Researcher: What is the target?

Modeller: An antirestriction protein, or possibly one domain of it. The site is mostly helical, with a short stretch of strand, a loop and the chain's end.

Researcher: The target sequence is: MKQTFGQVFNTHPLLETHFYNMADRVSGGDYKGGSWNDSEPSEGVLYAKLNSPQEKIKATNPAAYVETEVSTDAFSIVVNLYFWSDLSFQLTGELKELAIKRFHALRDWAVNEHPDAGDIYQLTD

The starting binder, a nanobody, is: DVQLVESGGGLVNPGGSLRLSCAASGRTSRINAMGWFRQAPGKEREFVVAISRRGRTYDAVSLEGRFTISRDNAKNTVYLQINSLRPEDTAVYYCASSEGIPGFGYYKEGRYDYWGQGTLVTVSS

Predicted structure:
Amino acid sequence: MKQTFGQVFNTHPLLETHFYNMADRVSGGDYKGGSWNDSEPSEGVLYAKLNSPQEKIKATNPAAYVETEVSTDAFSIVVNLYFWSDLSFQLTGELKELAIKRFHALRDWAVNEHPDAGDIYQLTD
Amino acid sequence: DVQLVESGGGLVNPGGSLRLSCAASGRTSRINAMGWFRQAPGKEREFVVAISRRGRTYDAVSLEGRFTISRDNAKNTVYLQINSLRPEDTAVYYCASSEGIPGFGYYKEGRYDYWGQGTLVTVSS
């Protein structure tokens, strides 16, 4: 059974704050806000997609010394991957299992199917 | 699950070199990073070095580049080359693997999902 980001955040409000903090960190401060909507590009592949007037946003992987400008959709996917990865290590129980499931489904689809797969893979390596 | 088996530890003279191996088996397809930690007698376990799926390396700054990690993707094996060995390098060396993104905490034990049993390196004084 699929849970929307709205349902997750309503049940766990601190996760919403963590998610937006992650967007800021991934962008190195270049993220300027906007609305985030549920997206399901393929069965079982779910991510929050940024709707923003920015067409391109800076994204970073500081441990790998990667900093590049990517499409807003690629940025969204990278933020989601970092969010679920972080939660998979910090949480337990059903939320941990959800985080693991969401992370792997999104990453497998993104690095194999997304037009910006190269950028996403580089940023989440 | 993933099993990690270290090998290559032993007794060496100061100034010498040693190569440790860590073979991963089991469900290795989701490994995103592998790394080495060490624990000297009476000390906390500390990060040494890690390597990502794409071959990026992450080093502990304090080790002055004497530790080099490499990976044989075909064998799911990582290697730790230790050069210019010093008595303070005496420790149990642990291999660890992660299914998450190393970029925000590659040096933290809590970011690694699976651990080997360790291999002892003794540098004579």
């Amino acid at each position: 059974m699929k849970q929307t980001f709205g349902q997750v955040f309503n049940t766990h409000p601190l996760l919403e704050t963590h998610f937006y903090n992650m967007a800021d960190r991934v962008s190195g401060g270049d993220y300027k806000g906007g609305s985030w909507n549920d997206s399901e590009p393929s069965e079982g592949v779910l991510y929050a997609k940024l709707n923003s007037p920015q067409e391109k946003i800076k994204a970073t992987n500081p441990a790998a010394y990667v900093e590049t400008e990517v499409s807003t959709d690629a940025f969204s996917i990278v933020v989601n991957l970092y969010f679920w990865s972080d939660l998979s290590f910090q949480l337990t129980g059903e939320l941990k299992e959800l985080a693991i499931k969401r992370f792997h489904a999104l990453r497998d689809w993104a690095v194999n199917e997304h037009p910006d797969a190269g950028d996403i893979y580089q940023l989440t390596d | 699950d993933v099993q990690l088996v270290e090998s290559g530890g032993g007794l060496v003279n100061p100034g010498g070199s040693l190569r440790l191996s860590c073979a991963a088996s089991g469900r290795t397809s989701r490994i995103n990073a592998m790394g080495w930690f060490r624990q000297a007698p009476g000390k906390e376990r500390e990060f040494v070095v890690a390597i990502s799926r794409r071959g990026r390396t992450y080093d502990a700054v304090s080790l002055e580049g004497r530790f080099t990690i490499s990976r044989d993707n075909a064998k799911n094996t990582v290697y730790l080359q230790i050069n210019s060995l010093r008595p303070e390098d005496t420790a149990v060396y642990y291999c660890a693997s992660s299914e998450g993104i190393p970029g925000f905490g590659y040096y933290k034990e809590g970011r690694y999902d699976y651990w080997g049993q360790g291999t002892l390196v003794t540098v004579s004084s």

Modeller: Numbering runs sequentially along each chain, without an antibody scheme. All structures and binding effects here are computed predictions, and none is an experimental measurement.

Researcher: The first step makes R30T and S52N in the binder. In CDR1, Arg30 rests on the target's His104; in CDR2, Ser52 hydrogen-bonds to its Asp125. What happens?

Modeller: The variant ranks far lower, with no reliable pose. Either replacement could be responsible, so the starting design remains the current lead.

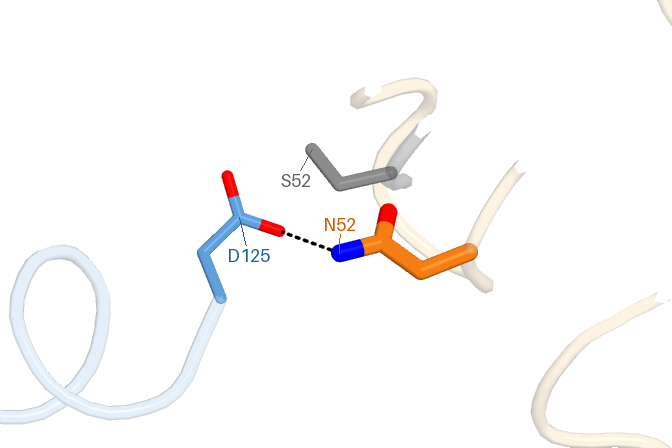
S52N beside target Asp125, with the old side chain gray, the new one orange and target residues blue. Only one of the repeated predictions is pictured each time, with dashes for its possible hydrogen bonds; a bond that most other predictions lack is treated as absent in the text.

Researcher: What about Y106W, in CDR3, where the tyrosine lies against target Ala63?

Modeller: The ranking is essentially unchanged, and Tyr106 stays. Tryptophan makes no consistent target contact, suggesting that the tyrosine's contact contributes little.

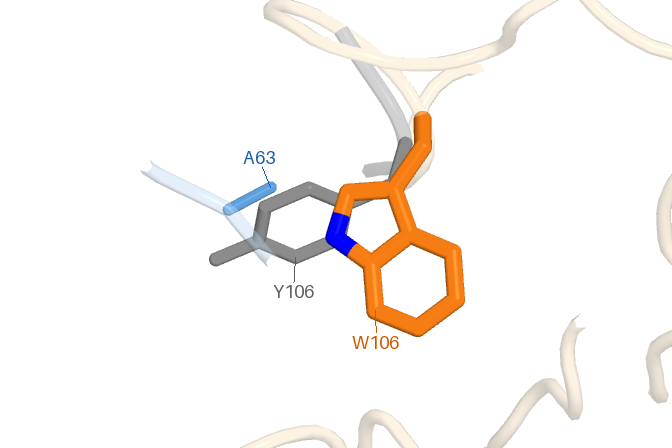
Y106W with target Ala63.

Researcher: Next come R30E and I101R. Arg30 meets target His104, while Ile101 in CDR3 nestles among target Leu81, Tyr82, Ser85, Phe103 and Thr124, its backbone hydrogen-bonding to Ser85.

Modeller: That is a large predicted loss, and the pose becomes uncertain. Reversing one charge and putting another in a mostly nonpolar pocket could each hurt. Neither is kept.

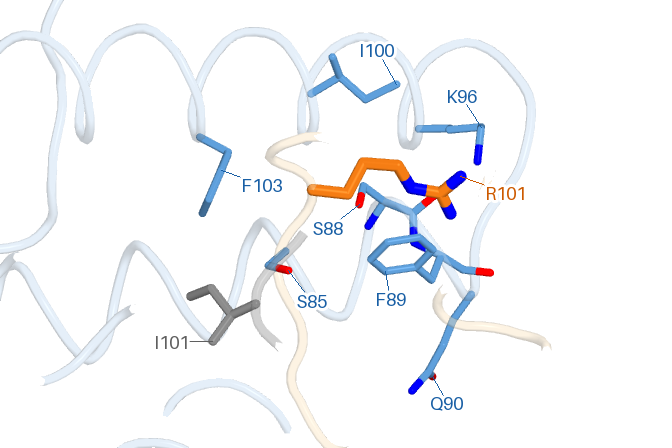
I101R laid onto the earlier design's pose, with target residues including Ser85, Phe89 and Phe103.

Researcher: And I101R alone, in that same pocket?

Modeller: It is expected to be a much weaker binder, again without a dependable pose. This replacement suffices, probably because a long, charged arginine cannot fill the pocket as a compact, hydrophobic isoleucine does.

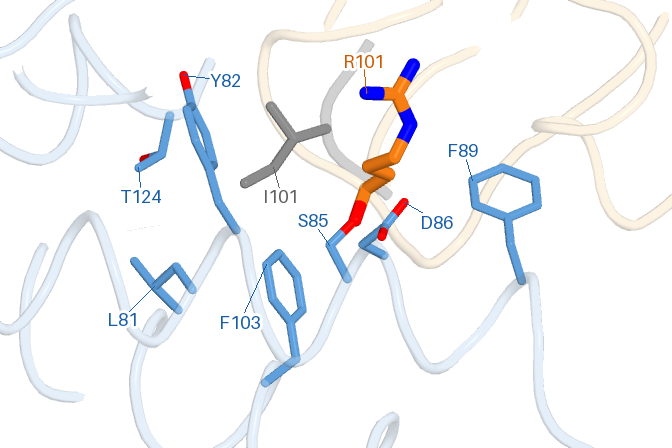
I101R among target residues including Leu81, Tyr82, Ser85, Phe103 and Thr124.

Researcher: Y58F removes a hydroxyl in CDR2. Tyr58 touches target Ala63 and hydrogen-bonds to the backbone of target Asp125.

Modeller: The predicted effect is neutral, and it isn't adopted. Phenylalanine keeps the Ala63 contact without the hydrogen bond, so that bond seems dispensable.

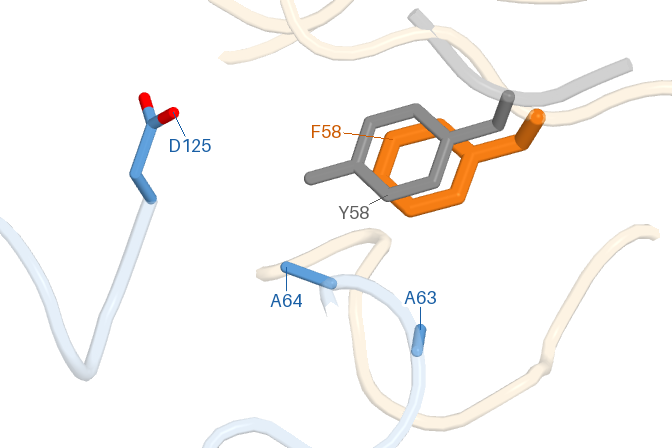
Y58F with target Ala63, Ala64 and Asp125.

Researcher: How does R53W fare? This CDR2 arginine sits near another positive charge, the target's Arg107.

Modeller: It ranks far lower and has no trustworthy pose. Removing repulsion might have helped, and the contacts don't explain the result. Perhaps the rigid ring is too bulky. Arg53 stays.

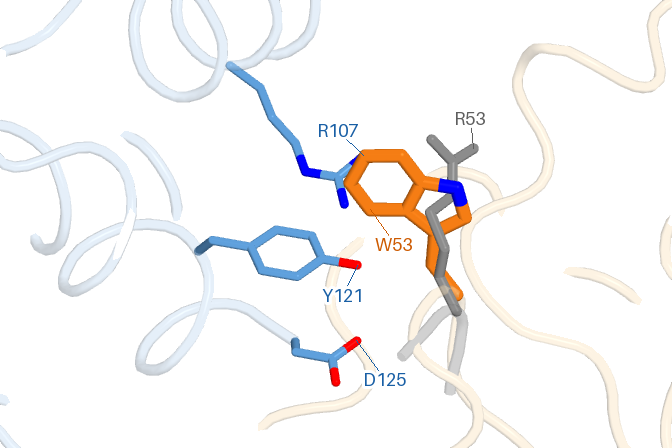
R53W with target Arg107, Tyr121 and Asp125.

Researcher: F104W enlarges the CDR3 ring that leans on target Arg25 and Tyr82.

Modeller: There is no appreciable predicted change. Tryptophan keeps those contacts and reaches target Pro62, while binder Arg53 gains hydrogen bonds to target Tyr121 and Asp125. Either ring apparently serves, and the starting design still leads.

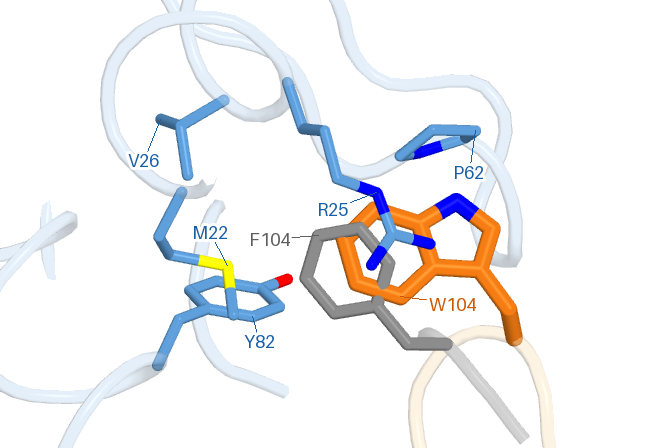
F104W with target residues including Arg25, Pro62 and Tyr82.

Researcher: Now take R54L with G110S. In CDR2, Arg54 lies against target Tyr121 and Asp125, with a backbone hydrogen bond to the latter. Gly110 in CDR3 grazes target Phe89.

Modeller: The pair brings a predicted gain and becomes the current lead. Leu54 retains those contacts and adds target Gln122. Binder Arg56 now hydrogen-bonds to Gln122, and the Arg53 backbone to Asp125. Ser110 still only grazes Phe89. Leucine may suit the aromatic surface better, but neither replacement is isolated.

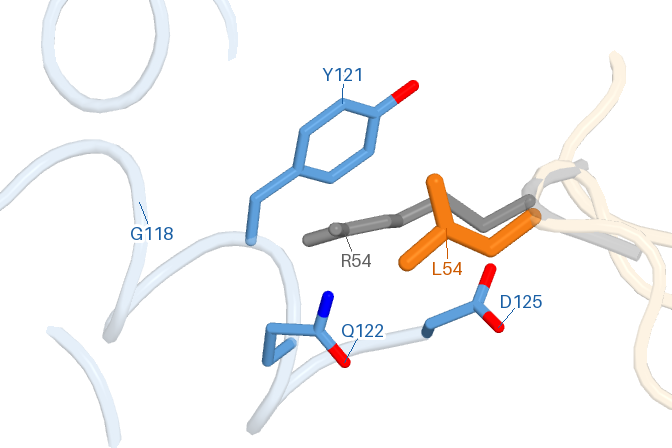
R54L with target Gly118, Tyr121, Gln122 and Asp125.

Researcher: Then R30S with L54R, changing the residue on target His104 and the one on target Tyr121, Gln122 and Asp125?

Modeller: The predicted effect is strongly negative, with no well-defined pose, so both are dropped. Arg54 was compatible with the starting pose, which casts suspicion on losing Arg30.

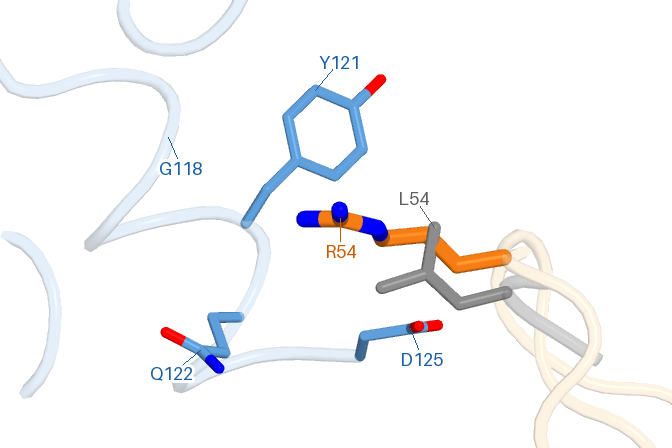
L54R with target Gly118, Tyr121, Gln122 and Asp125.

Researcher: What of R30Q and S98Q? Arg30 contacts target His104, and Ser98 in CDR3 just brushes target Phe89.

Modeller: This variant ranks far below the current lead, and its placement is uncertain. Every pair that removes Arg30 has fared badly so far, though Gln98 could also crowd the interface.

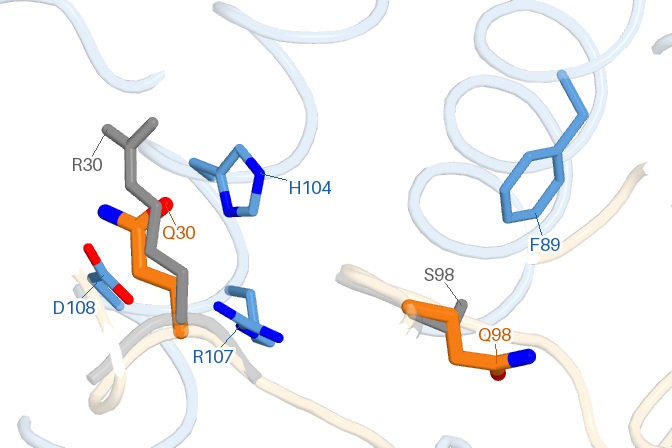
R30Q and S98Q laid onto the earlier design's pose, with target Phe89, His104, Arg107 and Asp108.

Researcher: N32L is in CDR1. Asn32 began with a hydrogen bond to target Arg107, but in the current lead it only skims Arg107, Thr124 and Asp125.

Modeller: This is expected to be a stronger binder, and it carries forward. Leu32 settles against target Phe103 and Arg107, and binder Glu99 gains a backbone hydrogen bond to target His104. An underused polar group has probably given way to useful hydrophobic packing, beside the Ile101 pocket.

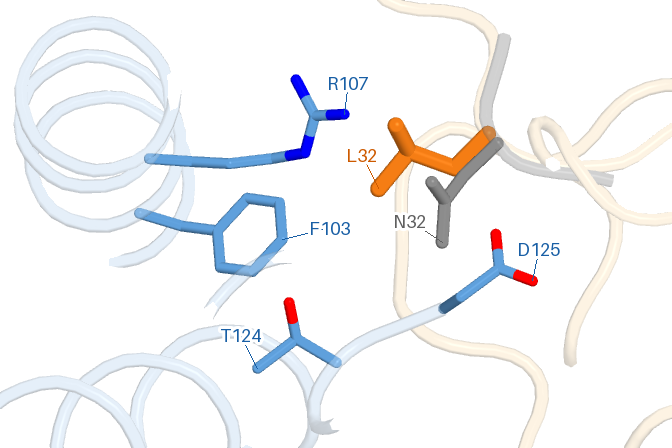
N32L with target Phe103, Arg107, Thr124 and Asp125.

Researcher: How about A33L with Y58K? Ala33 in CDR1 has no lasting target contact, and Tyr58 now makes only glancing contact with target Ala63 and Ala64.

Modeller: The design ranks higher and becomes the current lead. Lys58 lies along Ala63, hydrogen-bonding to its backbone and to target Tyr65. Binder Phe104 regains target Arg25 and Tyr82, and Asp113 regains target Phe89, while the Leu54 contact with Gln122 and the Glu99 bond disappear. A flexible amine may reach partners that neither ring did. Leu33 makes no steady target contact but could act indirectly, so the credit is unresolved.

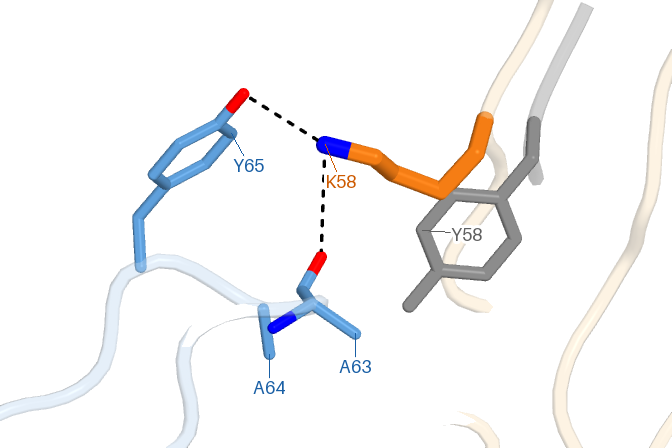
Y58K with target Ala63, Ala64 and Tyr65.

Researcher: What does R30N do by itself, at the contact with target His104?

Modeller: It gives a predicted loss and isn't kept. Asn30 still touches His104, and binder Arg56 gains a bond to the target's Gln122 backbone, so the contacts offer no clear cause. Arginine's reach or charge may matter, consistent with the paired replacements here.

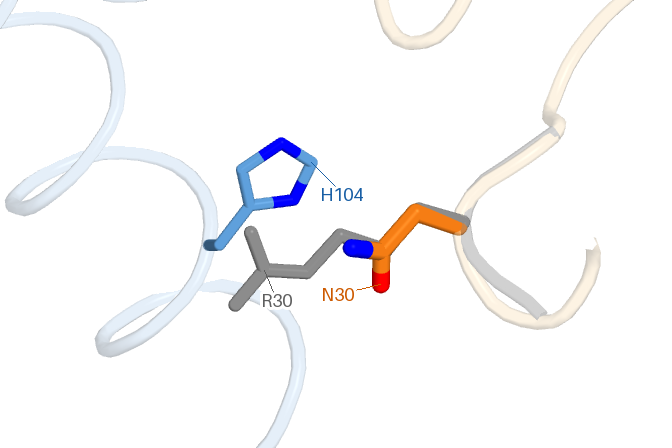
R30N with target His104.

Researcher: S52G and Y106A trim the serine bonded to target Asp125 and the ring on target Ala63.

Modeller: The result is expected to be a much weaker binder, and Ser52 and Tyr106 stay. Gly52 scarcely reaches Asp125, and Ala106 loses Ala63. The bonds from binder Arg56 to Gln122 and Lys58 to Ala63 also go. Since Y106W lost its contact harmlessly, the missing serine hydroxyl is the likelier cause, though unproven.

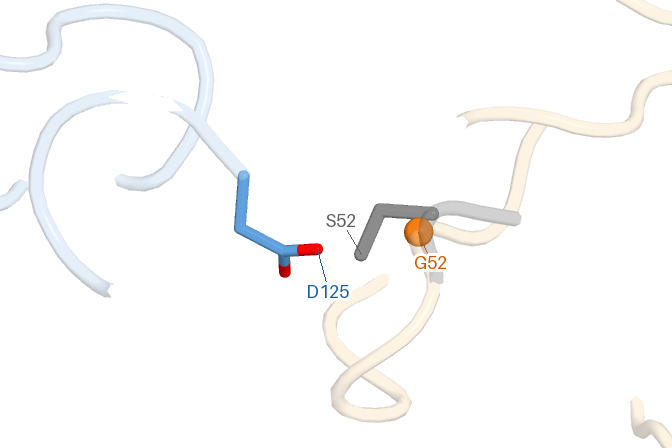
S52G with target Asp125.

Researcher: And S52Y alone, swapping the small hydrogen-bonding partner of target Asp125 for a large one?

Modeller: The predicted loss is large, so the current lead stands. Tyr52 touches Asp125 without the hydrogen bond. Binder Arg30 gains a salt bridge to target Asp108, but the same Arg56 and Lys58 bonds vanish. Together with the asparagine and glycine variants, this suggests the spot needs a small, precisely placed hydroxyl.

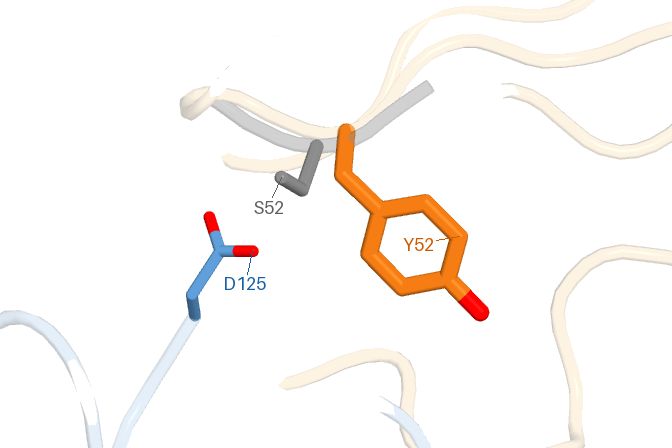
S52Y with target Asp125.

Researcher: Consider P102L with G103I in CDR3. Pro102 rests on target Asp125, and Gly103 lightly touches target Pro62, Ala63 and Tyr82.

Modeller: It ranks far lower and is set aside. Leu102 meets target Ala63 and Ala64 and bonds backbone to backbone with Asp125, while Ile103 meets target Asn61, Pro62 and Ala63. However, binder Phe104 loses Pro62 and Tyr106 loses Ala63. Proline's rigidity and glycine's freedom may shape the loop in a way that added contacts cannot replace.

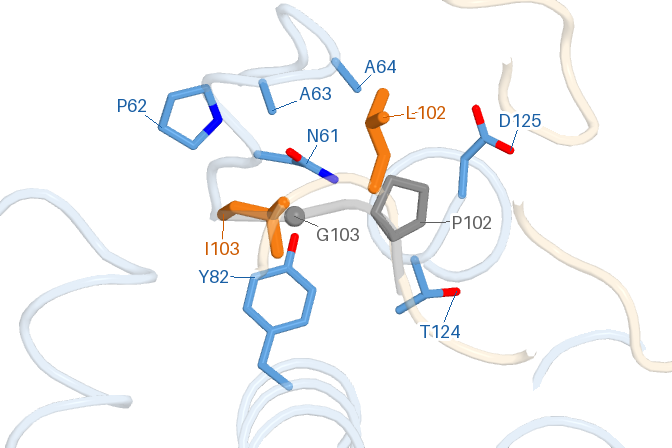
G103I and P102L with target residues including Asn61, Pro62, Ala63, Ala64 and Asp125.

Researcher: What about G103M with R111W? Gly103 has those light contacts, and Arg111 in CDR3 forms a salt bridge with target Asp86 and lies on target Phe89.

Modeller: The predicted effect is negative, and neither is kept. Met103 presses against target Pro62, Ala63 and Tyr82, and binder Phe104 and Tyr106 lose the same contacts as before. Trp111 keeps Phe89 but forfeits the salt bridge. Crowding, the lost charge pair or both could explain it.

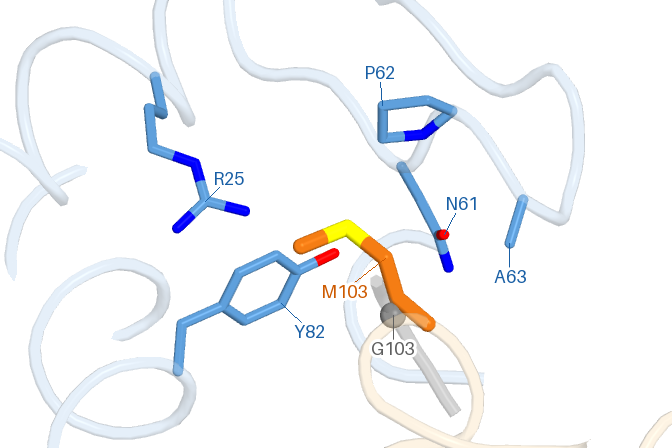
G103M with target Arg25, Asn61, Pro62, Ala63 and Tyr82.

Researcher: Which design is best overall?

Modeller: The one carrying N32L, A33L, R54L, Y58K and G110S. It ranks far higher than the start, and its predicted interface is confident. Its sequence is: DVQLVESGGGLVNPGGSLRLSCAASGRTSRILLMGWFRQAPGKEREFVVAISRLGRTKDAVSLEGRFTISRDNAKNTVYLQINSLRPEDTAVYYCASSEGIPGFGYYKESRYDYWGQGTLVTVSS

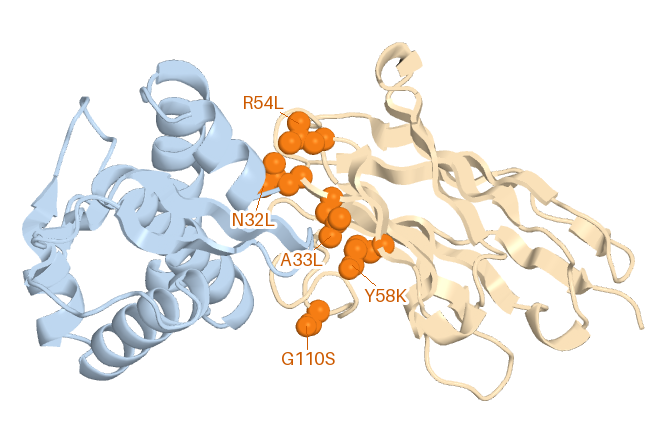
The whole final complex, with the target pale blue, the binder pale orange and side chains that differ from the start as orange spheres.

Researcher: So what does this target want from a binder?

Modeller: The predictions favor hydrophobic packing on its helices, with Ile101 in the pocket formed by target Leu81, Tyr82 and Phe103, and Leu32 alongside. An aromatic ring at binder position 104 covers target Arg25 and Tyr82. Around target Asp125, they favor the small hydroxyl of Ser52, backbone hydrogen bonds from Arg53 and Leu54, and a salt bridge from Arg56. Arg30 is preferred against target His104.

With less certainty, because they changed in pairs, they favor Leu54 on target Tyr121, Lys58 bonding to target Ala63 and Tyr65, Arg111 opposite target Asp86, and an intact Pro102 and Gly103.

They argue against arginine in the Ile101 pocket, large rings at binder positions 52 and 53, shortening Arg30, and probably bulk at binder position 103, even where it adds contacts.